Engineer: The target is the cell fate regulator YlbF, of the YheA/YmcA/DUF963 family: MSIDKGLSKYDPHKIAEAKMEAIVNYRNAKRMFNQLTRQKDECEKSKYLHYRFFSNEKNSVEDAKAKSRVNDEVTDFNKLLDDAEQLMDEMFAQLDRITTKIELMSDANATMRAEMKLGGLTP

The starting nanobody, numbered sequentially along its chain, is: EVQLVESGGGVVQPGGSLRLSCVASRILFDFAIMAWYRQTPGNQRDWLATIVTERIKSYADSVKGRFTVSRDNAKNTVYLQMNSLRPEDTALYYCRDKDTDYWGQGTLVTVSS

A model of the two together, with the target as the first chain:
């Protein structure tokens, strides 16, 4: 029998499904952030090689490093990484909120079972 | 192995619009970070736009406000909507999966009166 203390609106299947979705979303956002970090490094190395060995200008090692760090495509990764970090934080917050809901539901159920046990109503 | 097929190029007048498409033969396309570049003869490829998700994308200053990158993950496709085209936008346009060294053959855009 369902317990009618306002808990019926928290369908266990819906909550479990929501938690799994939140876990997947957080994991995907974290993977995306790590992927962007790698790609920024690879992009910067590619620009360094271009400035050092393939541009028409004669660039020292130090000049080529400086030019690669300020290259528009390389610096654009900073904007993408900031956006990806914000998304990762949002997904973590959603996961944390659902986890808290589950803990509150668990505490309410444990309290109810304890009350029933004190009344001799449960095994 | 990733294969990329660009399309949608053509000849347009200045001020016109074109929509380029890039179909990627790739599993897990939803996780691909895709970008558009263009190249004129004798020059290095110029970066234009990067798309991670519909929320996370960016543009080179030279095309910001005129070009829009988008993606349809169900079709494994990235788009580049080009508006207010100028003669200096004449180039061979490439898409790239940034996790690989693969480039397509490109699609030619010519802007002339």
């Amino acid at each position: 029998m369902s317990i009618d203390k306002g808990l019926s609106k928290y369908d266990p299947h819906k909550i479990a499904e929501a938690k799994m979705e939140a876990i997947v979303n957080y994991r995907n956002a974290k993977r995306m952030f790590n992927q962007l970090t790698r790609q920024k490094d690879e992009c910067e190395k590619s620009k360094y090689l271009h400035y050092r060995f393939f541009s028409n200008e004669k660039n020292s090692v130090e000049d080529a490093k400086a030019k690669s760090r300020v290259n528009d495509e390389v610096t654009d990764f900073n904007k993408l990484l900031d956006d990806a970090e914000q998304l990762m934080d949002e997904m973590f917050a959603q996961l944390d909120r659902i986890t808290t809901k589950i803990e509150l539901m668990s505490d309410a159920n444990a309290t109810m079972r304890a009350e029933m046990k004190l009344g001799g109503l449960t095994p | 192995e990733v294969q990329l097929v660009e399309s949608g190029g053509g000849v347009v007048q200045p001020g016109g619009s074109l929509r380029l498409s890039c179909v990627a033969s790739r599993i897990l396309f939803d996780f691909a970070i895709m970008a558009w570049y263009r190249q004129t003869p004798g020059n290095q490829r110029d970066w234009l736009a990067t798309i991670v998700t519909e929320r996370i994308k960016s543009y080179a200053d030279s095309v910001k406000g005129r070009f829009t990158v988008s993606r349809d993950n169900a079709k494994n496709t990235v788009y580049l909507q080009m508006n207010s085209l100028r003669p200096e936008d004449t180039a061979l346009y490439y898409c790239r999966d940034k996790d690989t060294d693969y480039w397509g053959q490109g699609t030619l855009v010519t802007v002339s009166s």

Analyst: All structures and effects on binding here are computer predictions, not laboratory measurements.

Engineer: The binder's D99, in CDR3, hydrogen-bonds to the target's Q35 and Q39 and rests against Q35. What would you expect D99N to do to binding?

Analyst: Probably weaken it greatly. The variant has no reliable modelled position on the target. Asparagine is about the same size but neutral, which suggests that aspartate's charge, or its strength as a hydrogen-bond acceptor, matters here.

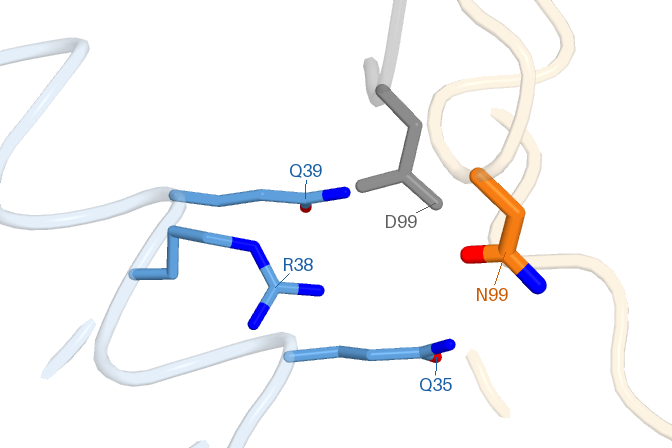
D99N beside the target's Q35, R38 and Q39, with the old side chain gray, the new one orange and target residues blue. Dashes in these pictures mark polar contacts in a single prediction; the description keeps to bonds found in a majority of the models.

Engineer: T53 in the binder's CDR2 lies against the target's M32. What's T53P likely to do to binding?

Analyst: Likely diminish it sharply, with no convincing complex emerging. Proline restricts the backbone and removes its amide hydrogen, so it may distort the loop that meets M32.

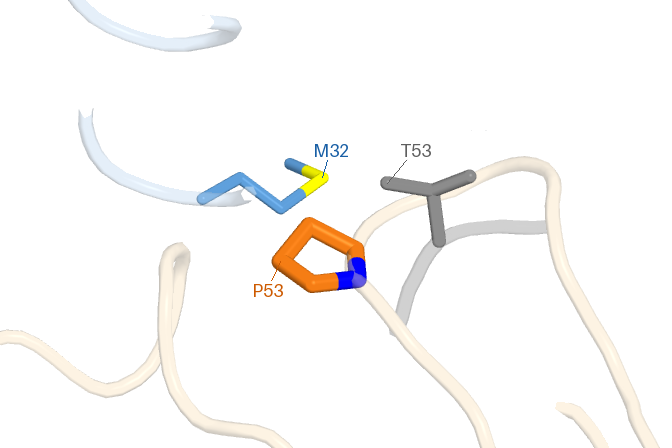
T53P laid onto the parent's pose, near the target's M32.

Engineer: Next door, the binder's V52 sits against the target's M32 and L36. Would a V52I variant lose its grip?

Analyst: Yes, its predicted grip loosens badly, and its placement becomes uncertain. Isoleucine is also hydrophobic but has an extra carbon, so valine may already fill the available space.

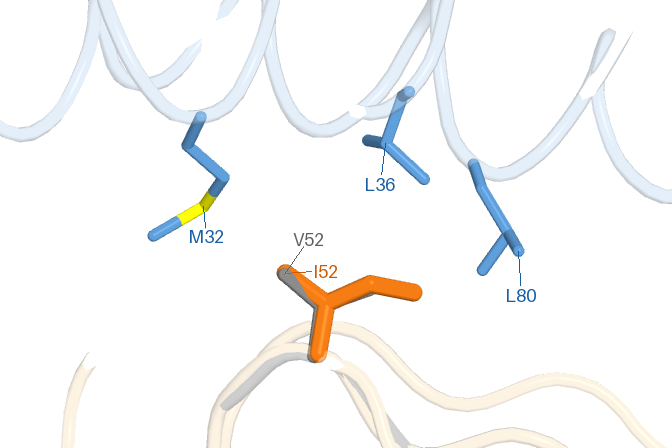
V52I superimposed on the parent's pose, with the target's M32, L36 and L80.

Engineer: The binder's K98, in CDR3, forms a salt bridge with the target's E73 and leans on F77. Does K98S improve binding?

Analyst: No, predicted binding is far worse, with no dependable docking. Serine lacks the charge to pair with E73, and is presumably too short to cover F77.

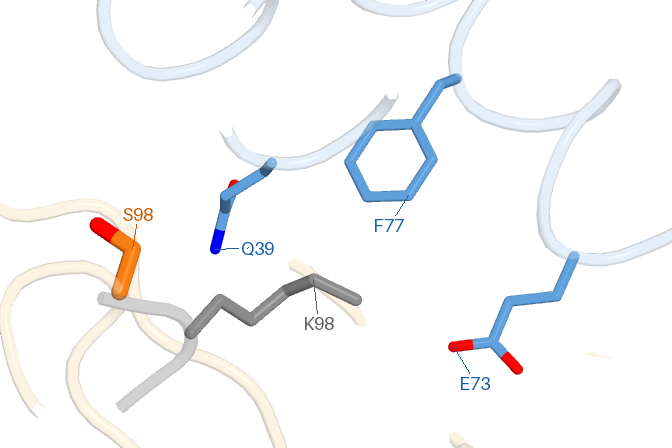
K98S with the target's Q39, E73 and F77.

Engineer: I33 in the binder's CDR1 contacts the target's Q35, L36 and Q39. Is the I33L variant likely to gain or lose affinity?

Analyst: Likely to gain affinity, so it becomes the parent. Leucine stays against L36 and Q39, although the Q35 contact drops away and the binder's D99 loses its hydrogen bond to Q39. Those changes don't explain the gain. Perhaps moving the branch farther from the backbone fits this helical surface better.

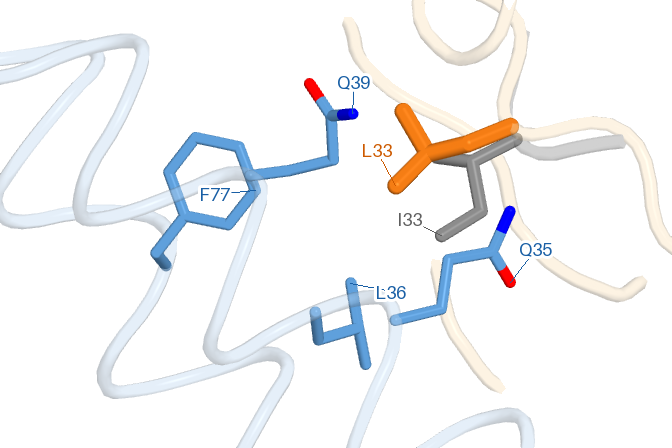
I33L among the target's Q35, L36, Q39 and F77.

Engineer: In this new parent, the binder's K57 in CDR2 only grazes the target's K79 and L80. Would I regret ordering K57I?

Analyst: Probably; predicted binding falls steeply and no binding arrangement is trustworthy. Such light contacts don't account for that. Lysine may matter to the loop's own shape or surroundings.

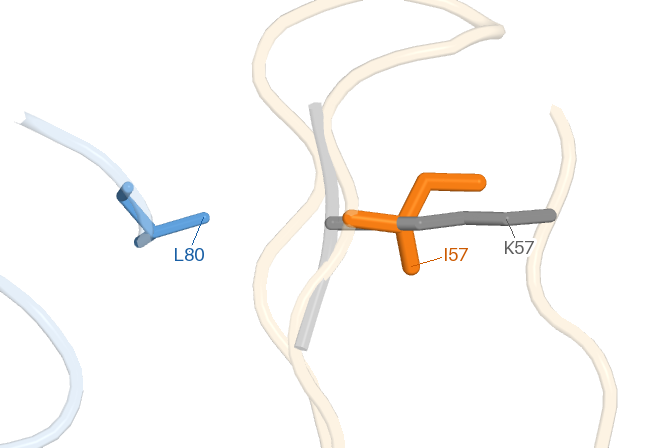
K57I near the target's L80.

Engineer: The binder's R55, also in CDR2, makes a salt bridge with the target's E90. What effect on binding would you expect from R55N?

Analyst: Probably a severe weakening. The variant finds no clear seat on the target. Asparagine is short and uncharged, so the loss of the E90 pairing is a plausible contributor.

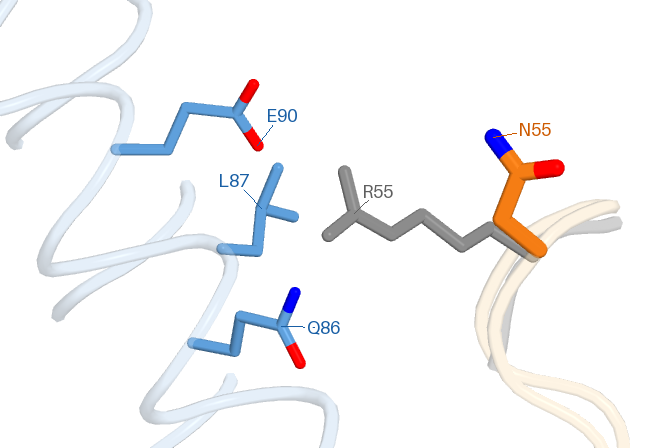
R55N facing the target's Q86, L87 and E90.

Engineer: The binder's F31, in CDR1, rests on the target's N28, and its backbone hydrogen-bonds to Q35. How is F31I likely to affect binding?

Analyst: It likely diminishes it. The backbone bond to Q35 survives, but the N28 contact goes. The broad aromatic ring seems to cover surface that isoleucine cannot reach.

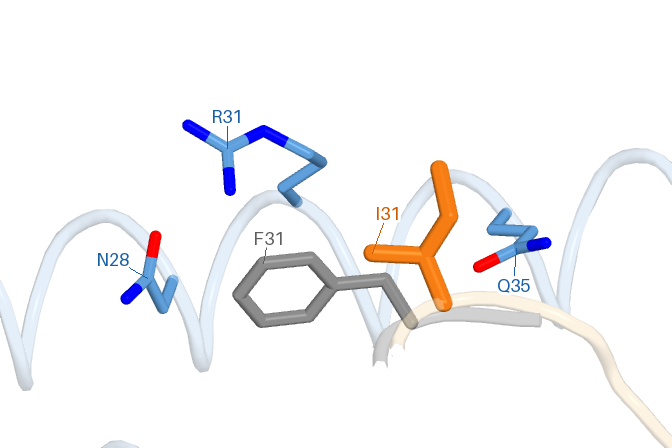
F31I alongside the target's N28, R31 and Q35.

Engineer: S58 in the binder's CDR2 hydrogen-bonds to the target's D76 and touches K79. If S58V were made, would it lose grip?

Analyst: Yes, the modelled grip loosens drastically, leaving its position in doubt. Valine removes the hydroxyl and adds a branch beside the backbone. Either could be costly next to D76, and this replacement cannot separate them.

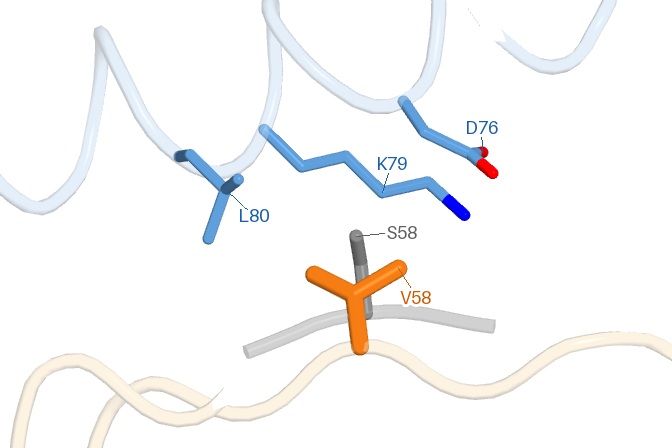
S58V with the target's D76, K79 and L80.

Engineer: The binder's L33 now nestles against the target's L36 and Q39. Does L33F improve binding?

Analyst: No, it is predicted to bind much worse, without a credible complex. The ring is probably too bulky for a space that accommodates leucine or isoleucine.

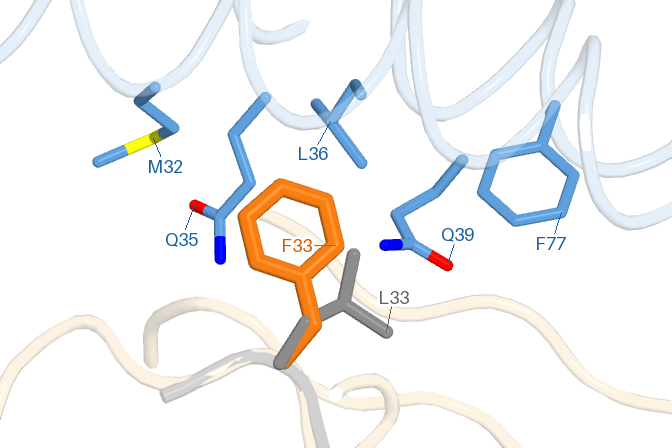
L33F laid onto the parent's pose, amid the target's M32, Q35, L36, Q39 and F77.

Engineer: In the current parent, the binder's K98 pairs with the target's E73, and its backbone hydrogen-bonds to Q39. Would you expect K98Y to gain or lose affinity?

Analyst: It is likely to lose affinity. Tyrosine lies against Q39 and F77 and hydrogen-bonds to E73, but a neutral bond probably cannot make up for the salt bridge. Elsewhere, the binder's D99 stops resting on Q35, and its K64 comes close to the target's similarly charged K79, which may add to the cost.

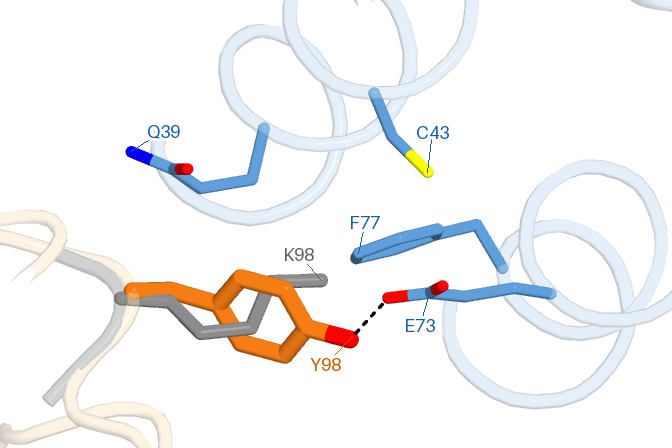
K98Y beside the target's Q39, C43, E73 and F77.

Engineer: Back at the binder's R55, with its salt bridge to the target's E90, is R55T an order I'd regret?

Analyst: Probably; predicted binding gets worse, though less than with asparagine. Threonine keeps no lasting contact with the target. Both replacements give up length and positive charge, suggesting that reaching E90 matters, but the contacts don't explain why asparagine costs more.

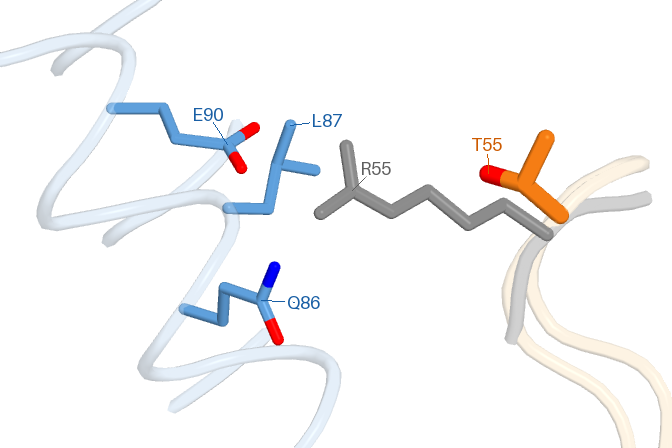
R55T opposite the target's Q86, L87 and E90.

Engineer: The binder's K57 just brushes the target's K79 and L80. What do you expect K57Y to do to binding strength?

Analyst: Probably weaken it. Position 57 now makes a backbone hydrogen bond to K79, and the binder's V52 gains contact with L80. However, its F31 loses the backbone bond to Q35 and its I56 leaves the target's A84. The binder may be settling differently, giving up more than it gains.

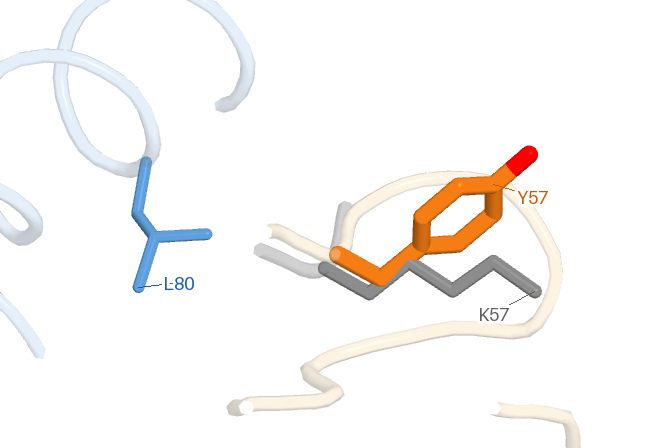
K57Y close to the target's L80.

Engineer: Return to the binder's K98, with its salt bridge to the target's E73 and backbone bond to Q39. What's K98I likely to do?

Analyst: Likely diminish binding greatly, and the docking is unreliable. Isoleucine offers a hydrophobic surface but nothing polar for E73. Alongside serine and tyrosine, that suggests the side chain needs both reach and a tip that can bond to the glutamate.

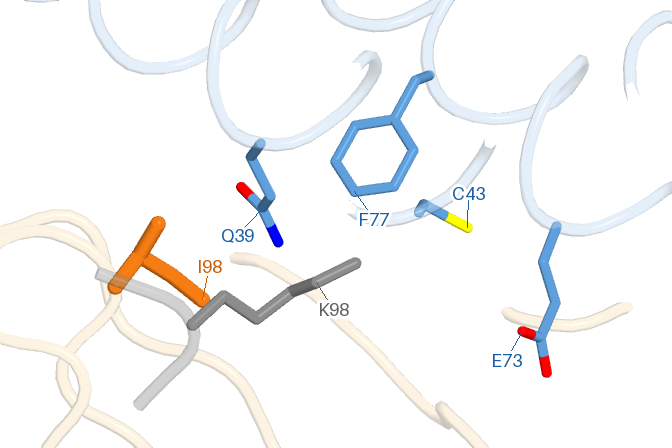
K98I with the target's Q39, C43, E73 and F77.

Engineer: The binder's A32, in CDR1, makes only glancing contact with the target's Q35. Would the A32Q variant lose its hold?

Analyst: Yes, its predicted hold loosens. Glutamine finds no consistent partner on the target. The binder's F31 picks up the target's M32 but loses its backbone bond to Q35, and D99 no longer rests on Q35. The larger residue may nudge CDR1 out of alignment.

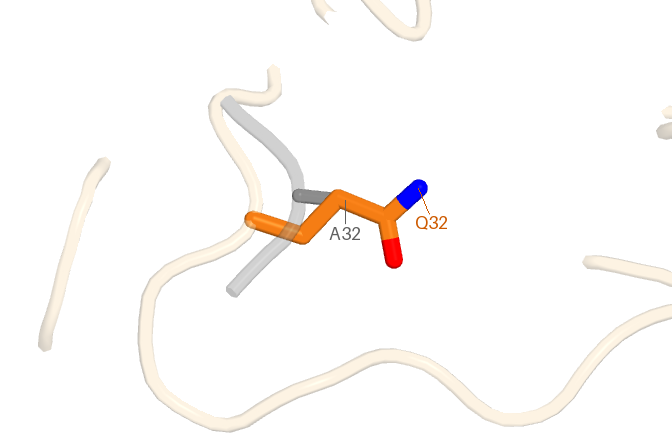
A32Q, with no target residue near enough to be drawn.

Engineer: The binder's S58 bonds to the target's D76 and lies against K79. Does S58T improve binding?

Analyst: No, computed binding is much worse, and no placement is convincing. Threonine retains a hydroxyl yet fares like valine. Both branch beside the backbone, so the likely problem is crowding or an altered local conformation.

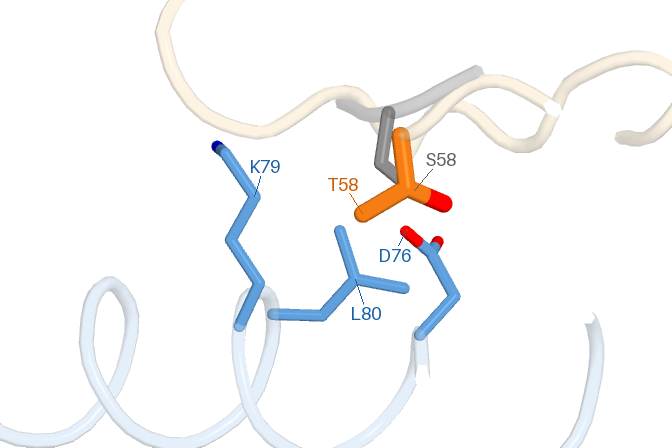
S58T superimposed on the parent's pose, with the target's D76, K79 and L80.

Engineer: Given how lightly the binder's K57 meets the target's K79 and L80, is K57G likely to gain or lose affinity?

Analyst: Likely to lose a great deal, with no well-defined complex. Glycine may make CDR2 too flexible. Still, branched, aromatic and minimal residues all fall short of lysine, and its direct contacts don't reveal why.

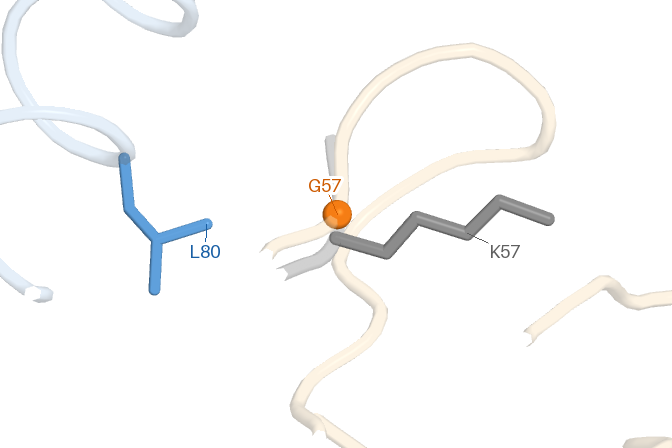
K57G near the target's L80.

Engineer: The binder's L33 sits against the target's L36 and Q39. Binding-wise, would I regret L33N?

Analyst: Probably; predicted binding drops heavily and its position is unresolved. Asparagine has roughly leucine's shape but is polar, making it a poor partner for L36. With the phenylalanine result, this suggests the site selects for both size and hydrophobicity.

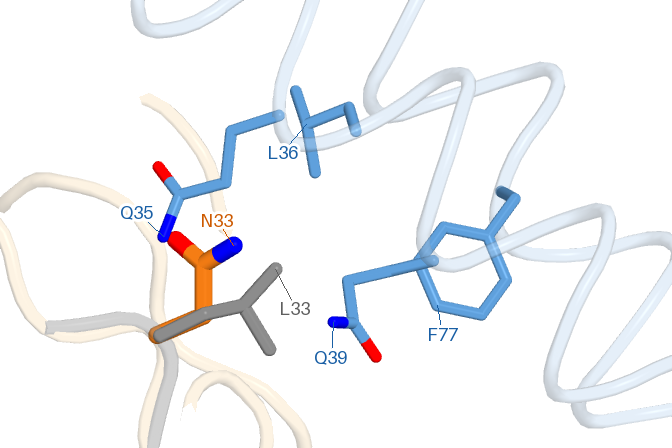
L33N laid onto the parent's pose, beside the target's Q35, L36, Q39 and F77.

Engineer: The binder's K98 holds the target's E73 by a salt bridge and Q39 through a backbone bond. What would you expect from K98R?

Analyst: Probably stronger binding, and it becomes the parent. Arginine keeps both interactions, adds hydrogen bonds to the side chain and backbone of Q39, and lies against the target's C43 and F77. The binder's D99 no longer rests on Q35. Arginine's length and broad charged tip appear to preserve the E73 pairing while engaging more of the surrounding surface.

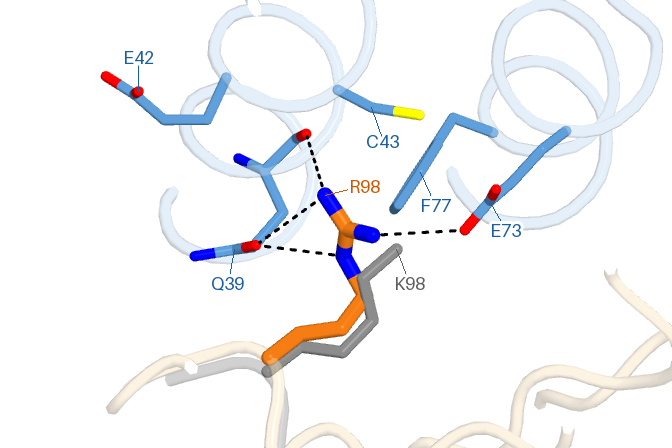
K98R among the target's Q39, E42, C43, E73 and F77.

Engineer: Which design is best overall?

Analyst: The one carrying I33L and K98R. It is predicted to bind far better than the start, though its modelled interface is only moderately certain.

Its sequence is: EVQLVESGGGVVQPGGSLRLSCVASRILFDFALMAWYRQTPGNQRDWLATIVTERIKSYADSVKGRFTVSRDNAKNTVYLQMNSLRPEDTALYYCRDRDTDYWGQGTLVTVSS

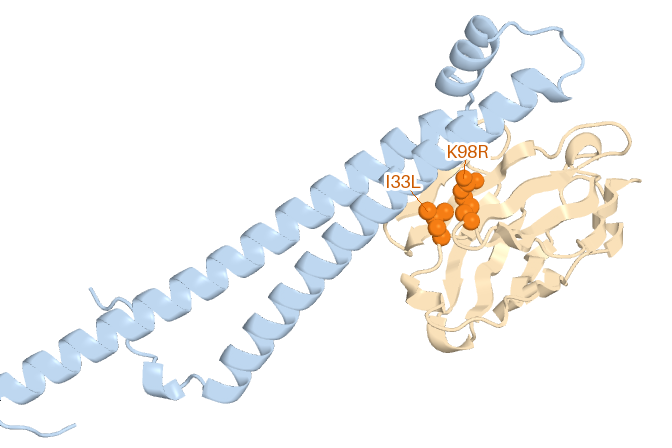
The whole final complex, with the target pale blue, the binder pale orange and the changed side chains at I33L and K98R as orange spheres.

Engineer: So what does this target want from a binder?

Analyst: The predictions favor closely fitted hydrophobic residues on its helices, with positive partners for its glutamates. In CDR1, that means leucine at 33 against the target's Q35, L36 and Q39, phenylalanine at 31 against the target's R31, and a small alanine at 32. In CDR3, they favor arginine at 98 for the target's E73, Q39, C43 and F77, and aspartate at 99 for Q35.

In CDR2, they favor keeping V52 and T53 against the target's M32, R55 paired with E90, and an unbranched S58 bonded to D76. The binder's K57 is preferred too, despite so little contact. Its I56 rests on the target's L80, while framework residues Y37, Q44, W47 and T50 meet the target's E73, H50, D76 and L80 respectively, but their preferences are untested.

The predictions argue against removing the charges at binder positions 55, 57, 98 and 99, adding bulk at 32, 52 or 58, placing proline at 53, or putting a polar or aromatic side chain at 33.